# Mutations in a minibinder against an ANTAR domain-containing protein

The target was an ANTAR domain-containing protein from an unclassified Streptomyces.

Target sequence: MTTSREQWARTDGTFETAITRLESRNAQLQQAVDSHAVVDQAIGVLIAVYGLEPAAGFEVLREVSQRTNTKLHAIAATLIGWALGDPLPAQVRQELESAAQVRARCQDVQDQNVSSGQRPRS

Starting binder sequence: NNSPPGKLSKEMRIKIFFGMAYAIVLSALERIKKLIKNGEFTEEAIEEIIQEAIDELKEVLEWLKKALQ

Predicted starting complex, target first:
């Protein structure tokens, strides 16, 4: 029966091209998510919870990653889960609070200095 | 404050949603700026950055739905 073989042959090239294109797009999307999406979301948590600027949020993630000897993306995923109600491991919590509080205190000092600088007269 | 944080308030979760969206948009804009600076801005490259940001925002919207349950 030639019909089934001809149908299969006609769709083979188009099918393989579509699969290859989809696989390339899927891998590219997954790499982009792995490389920055999780970190960006975790920075959003830190901005909201600690009032940090985005650059400071990244530095906090890096410091926590180094002090806990845990990959940056794993720390970020932990913070995202914590925002949904997952527990935050005690070591991560301690390092996070230490790193974030230092940077929040720097923002407070600069705010006070700006106010004092605006009113030098007594 | 000795107790482990079980859940953040709904108000805080809403703030986190906007923080996440803000970080995603900033990241996309920085990637577009790099394409322009490098002379590599093609329609395909910009479309990829925009599509990735859209996909990430959809993930953040799903996150918000869970956070408001």

All structures, and all gains, losses and neutral effects, were computational estimates rather than measurements.

## p.Arg31Glu

Arg31, in the binder's first helix, grazed target His36. After p.Arg31Glu, predicted affinity matched that of the starting sequence, which remained the working design. Glu31 was equally peripheral, suggesting that charge mattered little here.

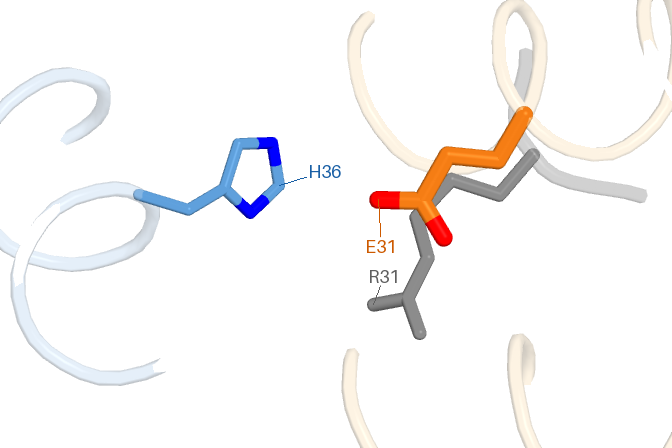
p.Arg31Glu beside target His36, with the old side chain gray, the new one orange and the target blue. Each close-up shows one of several predicted models, with close polar atoms joined by dashes; the text follows the consensus of the predictions, so the two can differ.

## p.Gly19Leu

Binder Gly19, in the first helix, lightly contacted target Gly44. Once p.Gly19Leu was introduced, the modelled binder became neither tighter nor weaker. Leucine reached target Gly44, Ile47 and Ala48, and binder Arg31 settled against target His36, but the added contact brought no evident benefit.

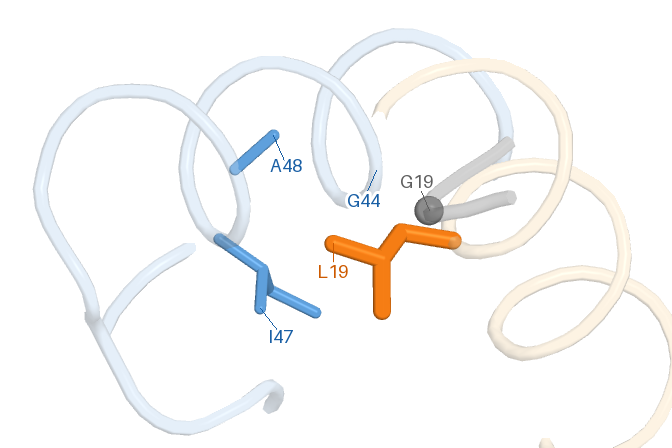
p.Gly19Leu with target Gly44, Ile47 and Ala48.

## p.Gly19Val

The p.Gly19Val mutation replaced the same glycine near target Gly44, and predicted binding worsened. The binder could not be placed reliably. Since the larger leucine was tolerated, the likely cause was valine's branching near the backbone, which suits helices poorly.

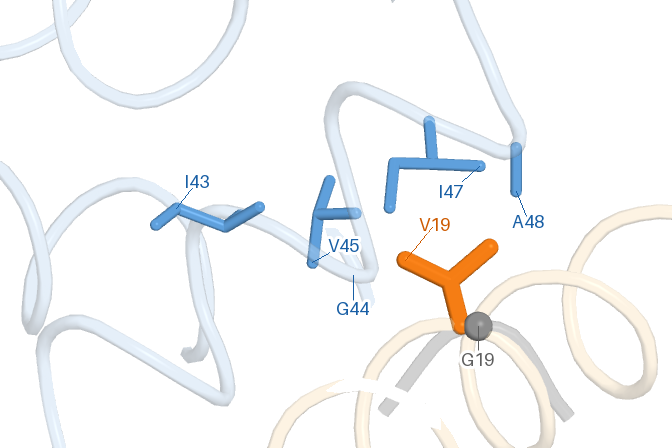
p.Gly19Val overlaid on the earlier pose, with target Ile43, Gly44, Val45, Ile47 and Ala48.

## p.Ala23His

Ala23, in the binder's first helix, rested against target Asp40. With p.Ala23His, binding was expected to decrease relative to the working design. No dependable binding orientation emerged, possibly because the imidazole ring crowded a closely fitted site.

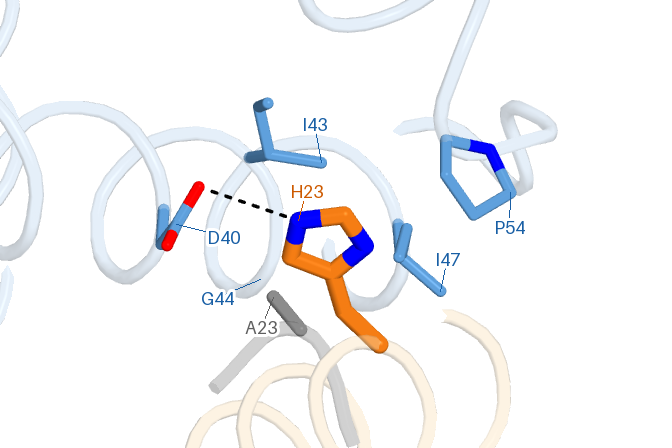
p.Ala23His with target Asp40, Ile43, Gly44, Ile47 and Pro54.

## p.Glu56Lys

Glu56, in the binder's second helix, contacted target Ala37 and lay near the like-charged target Asp40. The computed verdict on p.Glu56Lys was weaker binding. The pose became uncertain, so the contacts could not explain why a seemingly complementary charge fared poorly.

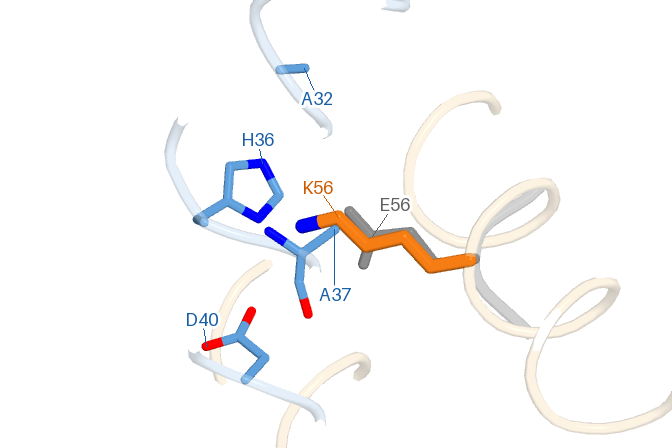
p.Glu56Lys overlaid on the earlier pose, with target Ala32, His36, Ala37 and Asp40.

## p.Ala23Leu, p.Leu26Tyr, p.Glu48His and p.Val60Asn

Binder Ala23, Leu26 and Val60 contacted target Asp40, Pro54 and Gln41, respectively, while binder Glu48 had no consistent partner. Together, the four mutations greatly reduced predicted binding. The complex was poorly defined. Added bulk on the first helix or lost hydrophobic contact on the second may have contributed, but neither was isolated.

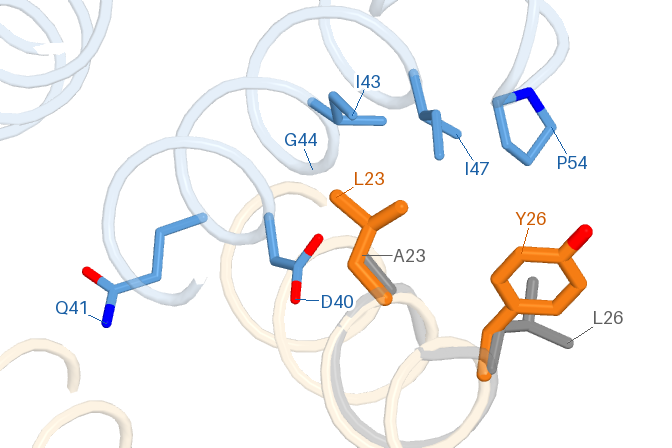
p.Ala23Leu and p.Leu26Tyr overlaid on the earlier pose, with target Asp40, Gln41, Ile43, Gly44, Ile47 and Pro54.

## p.Glu59His

Binder Glu59, in the second helix, only brushed target Gln41. After p.Glu59His, the binder showed parity in predicted affinity with the working design. Histidine engaged Gln41 no more closely, which probably explained the neutral result.

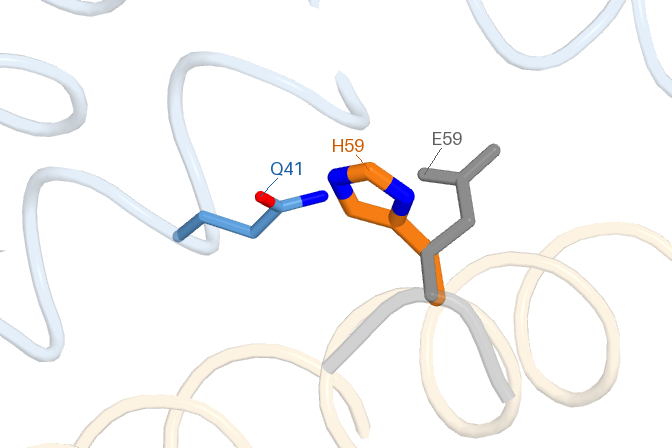
p.Glu59His with target Gln41.

## p.Lys15Met, p.Ile16Val, p.Asp55Val and p.Trp63Tyr

In the binder's first helix, Lys15 grazed target Ala48, and Ile16 lay against target Val45 and Ala48. In the second, Asp55 had no lasting contact, and Trp63 covered target Ala83 and Leu84. With all four mutations, the modelled binder became neither tighter nor weaker.

Val16 kept its partners, while Tyr63 hydrogen-bonded to target Gln41 and contacted target Ile80 and Leu84. The binder's N-terminal loop gained backbone hydrogen bonds, but its Leu8, Met12 and Ala23 lost packing, so the changes may have cancelled out.

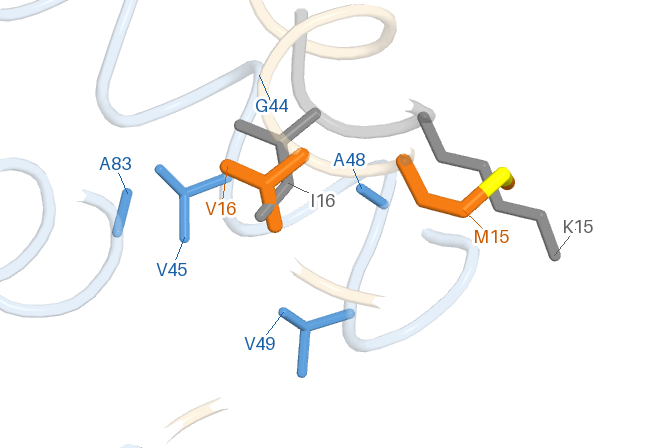
p.Ile16Val and p.Lys15Met with target Gly44, Val45, Ala48, Val49 and Ala83.

## p.Pro5Thr

The p.Pro5Thr mutation replaced a binder loop proline that leaned on target Arg93, and predicted binding held. Threonine found no stable partner, suggesting that the proline contact was dispensable in this design.

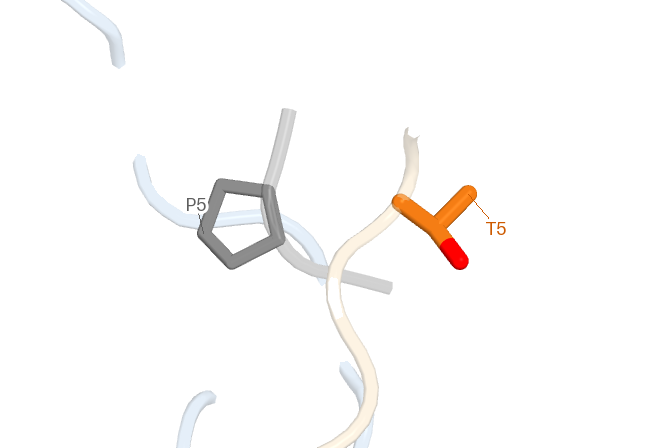
p.Pro5Thr, with the old binder overlaid on the new pose and no target residue near enough to draw.

## p.Arg13Asp, p.Met20Arg, p.Ala23Gln and p.Glu48Asp

Binder Arg13 skimmed target Ala83, while binder Met20 and Ala23 met target Gln41 and Asp40, respectively. Binder Glu48 made no persistent contact. With these mutations, binding was expected to fall far below that of the working design. No reliable pose remained. Burying a charge at position 20 was one plausible cause, although the effects could not be separated.

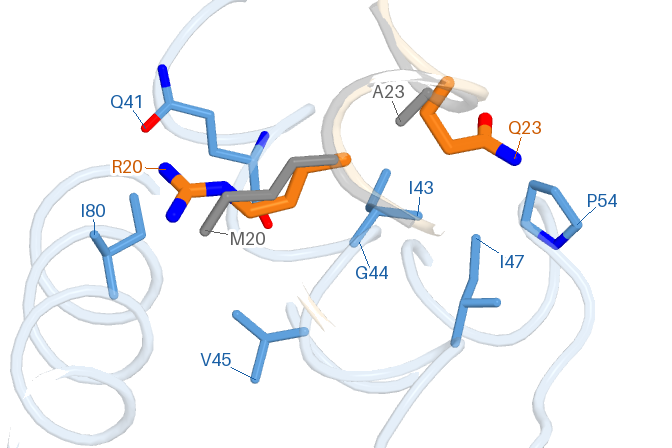
p.Met20Arg and p.Ala23Gln overlaid on the earlier pose, with target Gln41, Ile43, Gly44, Val45, Ile47, Pro54 and Ile80.

## p.Met20Glu

Binder Met20 extended from the first helix onto target Gln41. The computed verdict on p.Met20Glu alone was much weaker binding. Placement was again uncertain. As with the arginine-containing design, the result suggested that this site favored a nonpolar side chain, since removing a charge from water is costly.

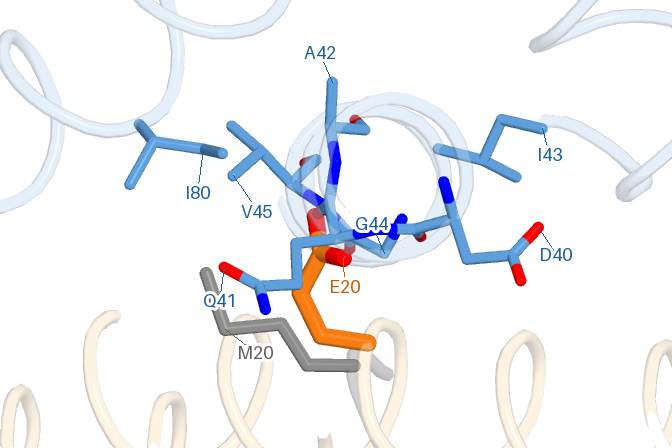
p.Met20Glu overlaid on the earlier pose, with target Asp40, Gln41, Ala42, Ile43, Gly44, Val45 and Ile80.

## p.Leu8Pro

Leu8, in the binder's N-terminal loop, contacted target Ala83. Once p.Leu8Pro was introduced, the binder was predicted to bind more tightly, and this became the working design. Pro8 touched both Trp82 and Ala83 of the target. The binder's Gly6 backbone also hydrogen-bonded to target Trp82, and binder Tyr22 reached target Ile47. Proline's restricted backbone may have held the loop in a suitable shape.

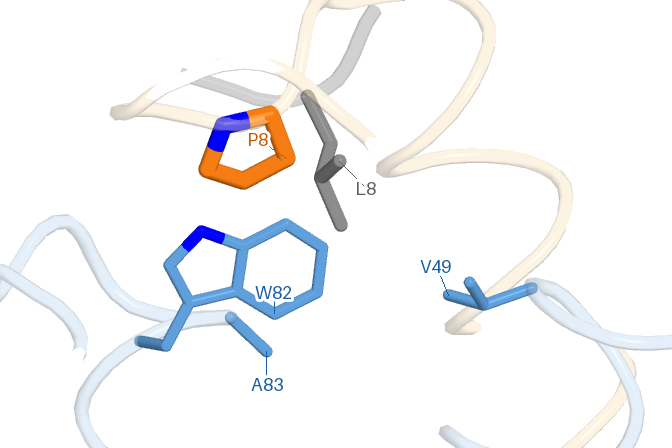
p.Leu8Pro with target Val49, Trp82 and Ala83.

## p.Ala23Pro

The p.Ala23Pro mutation replaced the binder alanine that now lightly touched target Asp40 and Gly44. Predicted binding worsened sharply, and the binder had no well-defined placement. Proline lacks the backbone amide hydrogen needed within a helix and probably distorted this one.

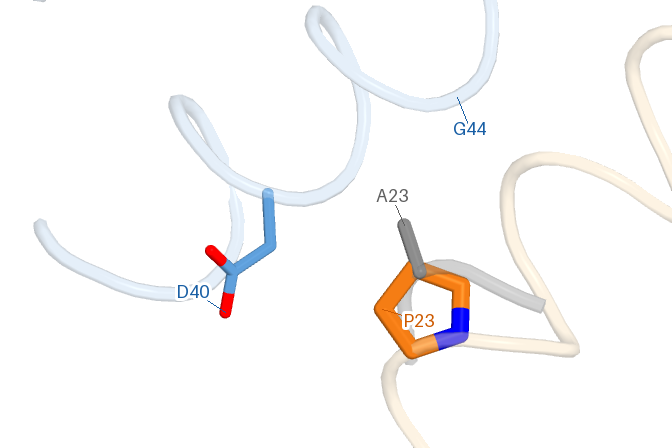
p.Ala23Pro with target Asp40 and Gly44.

## p.Pro4Val, p.Gly6Phe, p.Ala23His and p.Ser27Arg

In the binder's loop, Pro4 contacted target Val49 and Trp82, and the Gly6 backbone bonded to that tryptophan. In its first helix, Ala23 grazed target Asp40 and Gly44, and Ser27 hydrogen-bonded to that aspartate. With the four mutations, binding was expected to decrease.

Val4 nevertheless met target Tyr50, Trp82 and Leu88, with backbone hydrogen bonds to target Arg93 and Glu97, and Phe6 kept its backbone bond. His23 contacted target Asp40, Ile43 and Pro54, while Arg27 formed a salt bridge with target Asp40. These contacts did not explain the loss, although p.Ala23His had already been unfavorable alone.

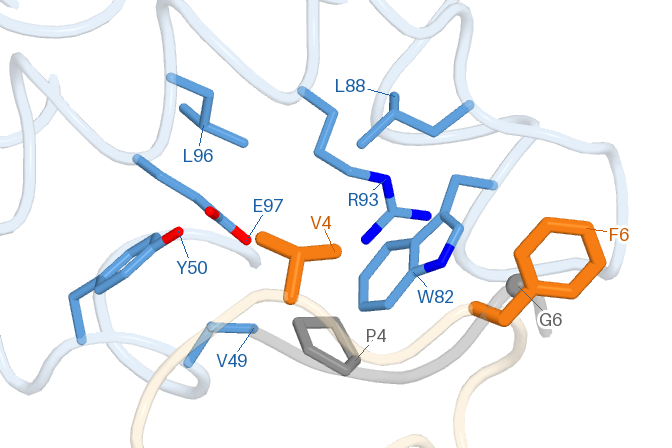
p.Pro4Val and p.Gly6Phe with target Val49, Tyr50, Trp82, Leu88, Arg93, Leu96 and Glu97.

## p.Trp63Glu

Binder Trp63, in the second helix, lay across target Ala83 and Leu84. The computed verdict on p.Trp63Glu was weaker binding. Glutamate retained only the Leu84 contact, though binder Ile24 gained contact with target Gln41. This nonpolar patch probably preferred an aromatic ring, consistent with the earlier tolerance of tyrosine alongside other mutations.

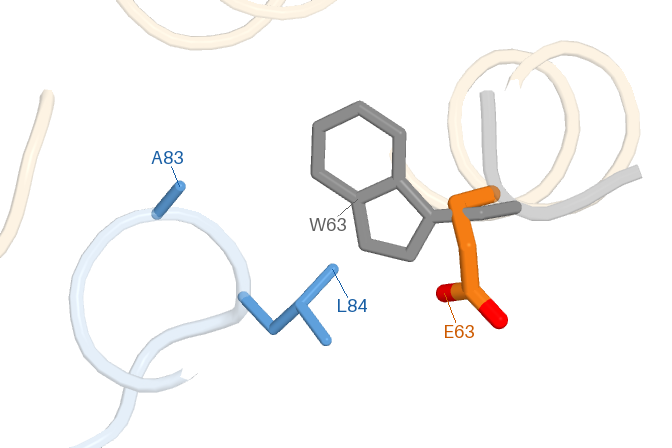
p.Trp63Glu with target Ala83 and Leu84.

## p.Arg13Ser

Binder Arg13, in the first helix, made only marginal contact with target Ala83. The p.Arg13Ser mutation reduced predicted binding. Serine had no consistent target partner. Arginine's reach may have helped, but so faint a contact did not fully explain the loss.

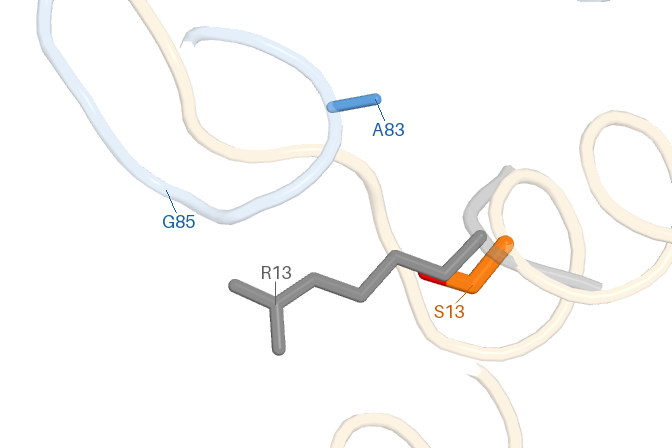
p.Arg13Ser with target Ala83 and Gly85.

## p.Leu26His

Binder Leu26, in the first helix, rested on target Pro54. After p.Leu26His, the binder showed a gain in predicted affinity, and the mutation joined p.Leu8Pro in the working design. Histidine kept the same partner. Its flat ring may have stacked better against proline, although the contacts alone did not establish this.

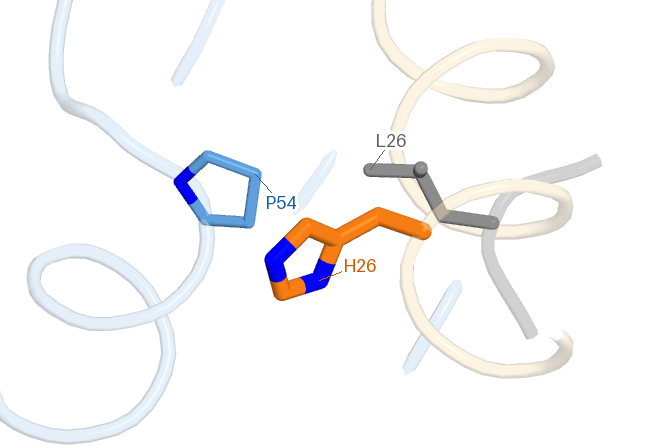
p.Leu26His with target Pro54.

## p.Tyr22Arg

Binder Tyr22, a helical turn away, contacted target Ile47 and Pro54. Once p.Tyr22Arg was introduced, modelled binding was about the same, and tyrosine was retained. Arginine kept the Pro54 contact and formed a salt bridge with target Glu53, perhaps offsetting the lost packing against Ile47.

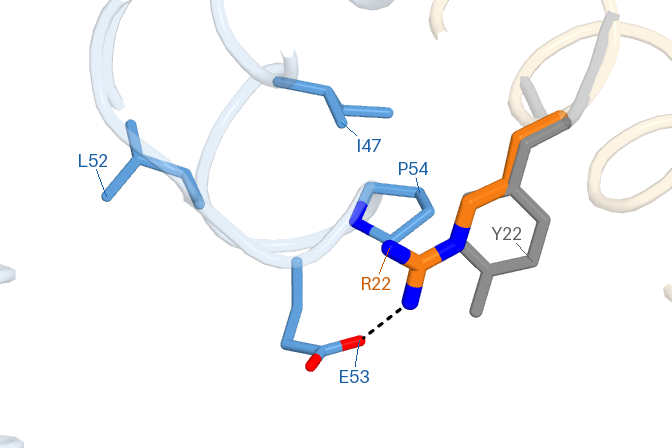
p.Tyr22Arg with target Ile47, Leu52, Glu53 and Pro54.

## p.Pro4Met, p.Lys33Glu, p.Glu56Ser and p.Glu59Gln

Binder Pro4 now only skimmed target Leu88 and Arg93, and binder Lys33 had no stable partner. Binder Glu56 hydrogen-bonded to target His36, touched target Ala37 and sat near target Asp40, while binder Glu59 grazed target Gln41. With these four mutations, predicted binding improved greatly, and all were carried forward.

Met4 nestled among target Tyr50, Leu79, Trp82, Leu88 and Leu96, with backbone hydrogen bonds to target Arg93 and Glu97. Ser56 and Gln59 hydrogen-bonded to target Gln41, whereas Glu33 stayed unengaged. The backbones of binder Asn2 and Pro5 gained bonds to target Gln101 and Arg93, respectively. Binder Met12 shifted from target Ala48 to Trp82, and binder Lys7 and Val60 lost packing.

Hydrophobic burial, new hydrogen bonds and reduced repulsion from Asp40 could all have contributed, but no mutation was isolated. Serine may have removed the negative charge without the bulk of the earlier lysine.

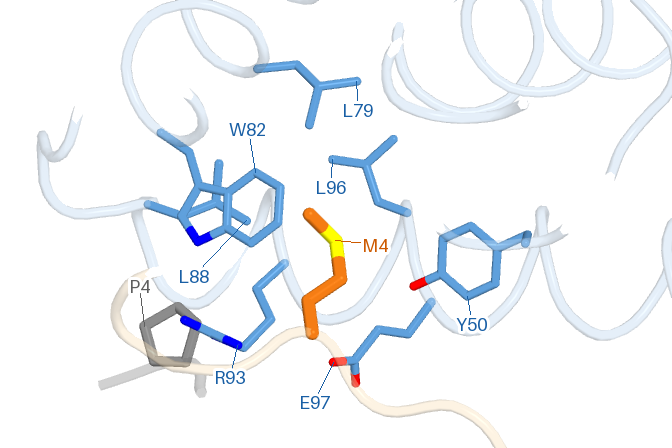
p.Pro4Met, with the old binder overlaid on the new pose, among target Tyr50, Leu79, Trp82, Leu88, Arg93, Leu96 and Glu97.

## The resulting design and the target's preferences

The best design carried p.Pro4Met, p.Leu8Pro, p.Leu26His, p.Lys33Glu, p.Glu56Ser and p.Glu59Gln. Its interface was confidently modelled, and its predicted binding was far better than that of the starting design.

Final binder sequence: NNSMPGKPSKEMRIKIFFGMAYAIVHSALERIEKLIKNGEFTEEAIEEIIQEAIDSLKQVLEWLKKALQ

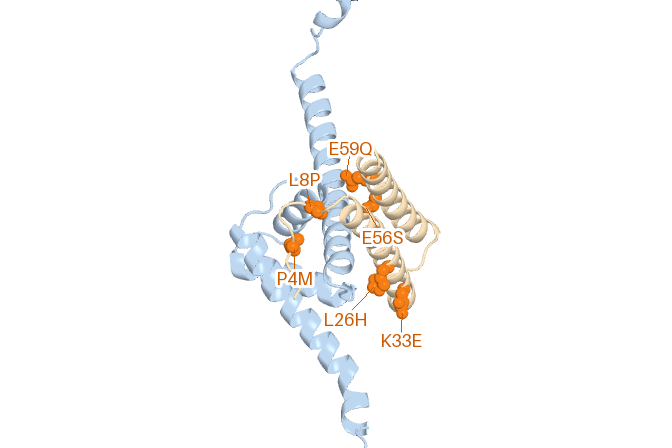
The final complex, with the target pale blue, the binder pale orange and side chains that differ from the start as orange spheres.

The predictions favored a binder loop fitted around target Trp82, with proline at position 8 and, as part of a combined change, methionine at position 4. Along the binder's first helix, they favored nonpolar residues at 16 and 20, facing target Val45 and Ile80, respectively, together with a small alanine at 23, histidine at 26 against target Pro54, and arginine over serine at 13. Binder Ser27 supplied a hydrogen bond to target Asp40. On the second helix, the favored design placed neutral polar residues at 56 and 59 beside target Gln41, and an aromatic ring at 63 against target Leu84.

The predictions disfavored charge at binder position 20, larger residues or proline at 23, valine at 19, lysine at 56 and glutamate at 63. Additional contacts, including salt bridges, did not by themselves ensure better predicted binding.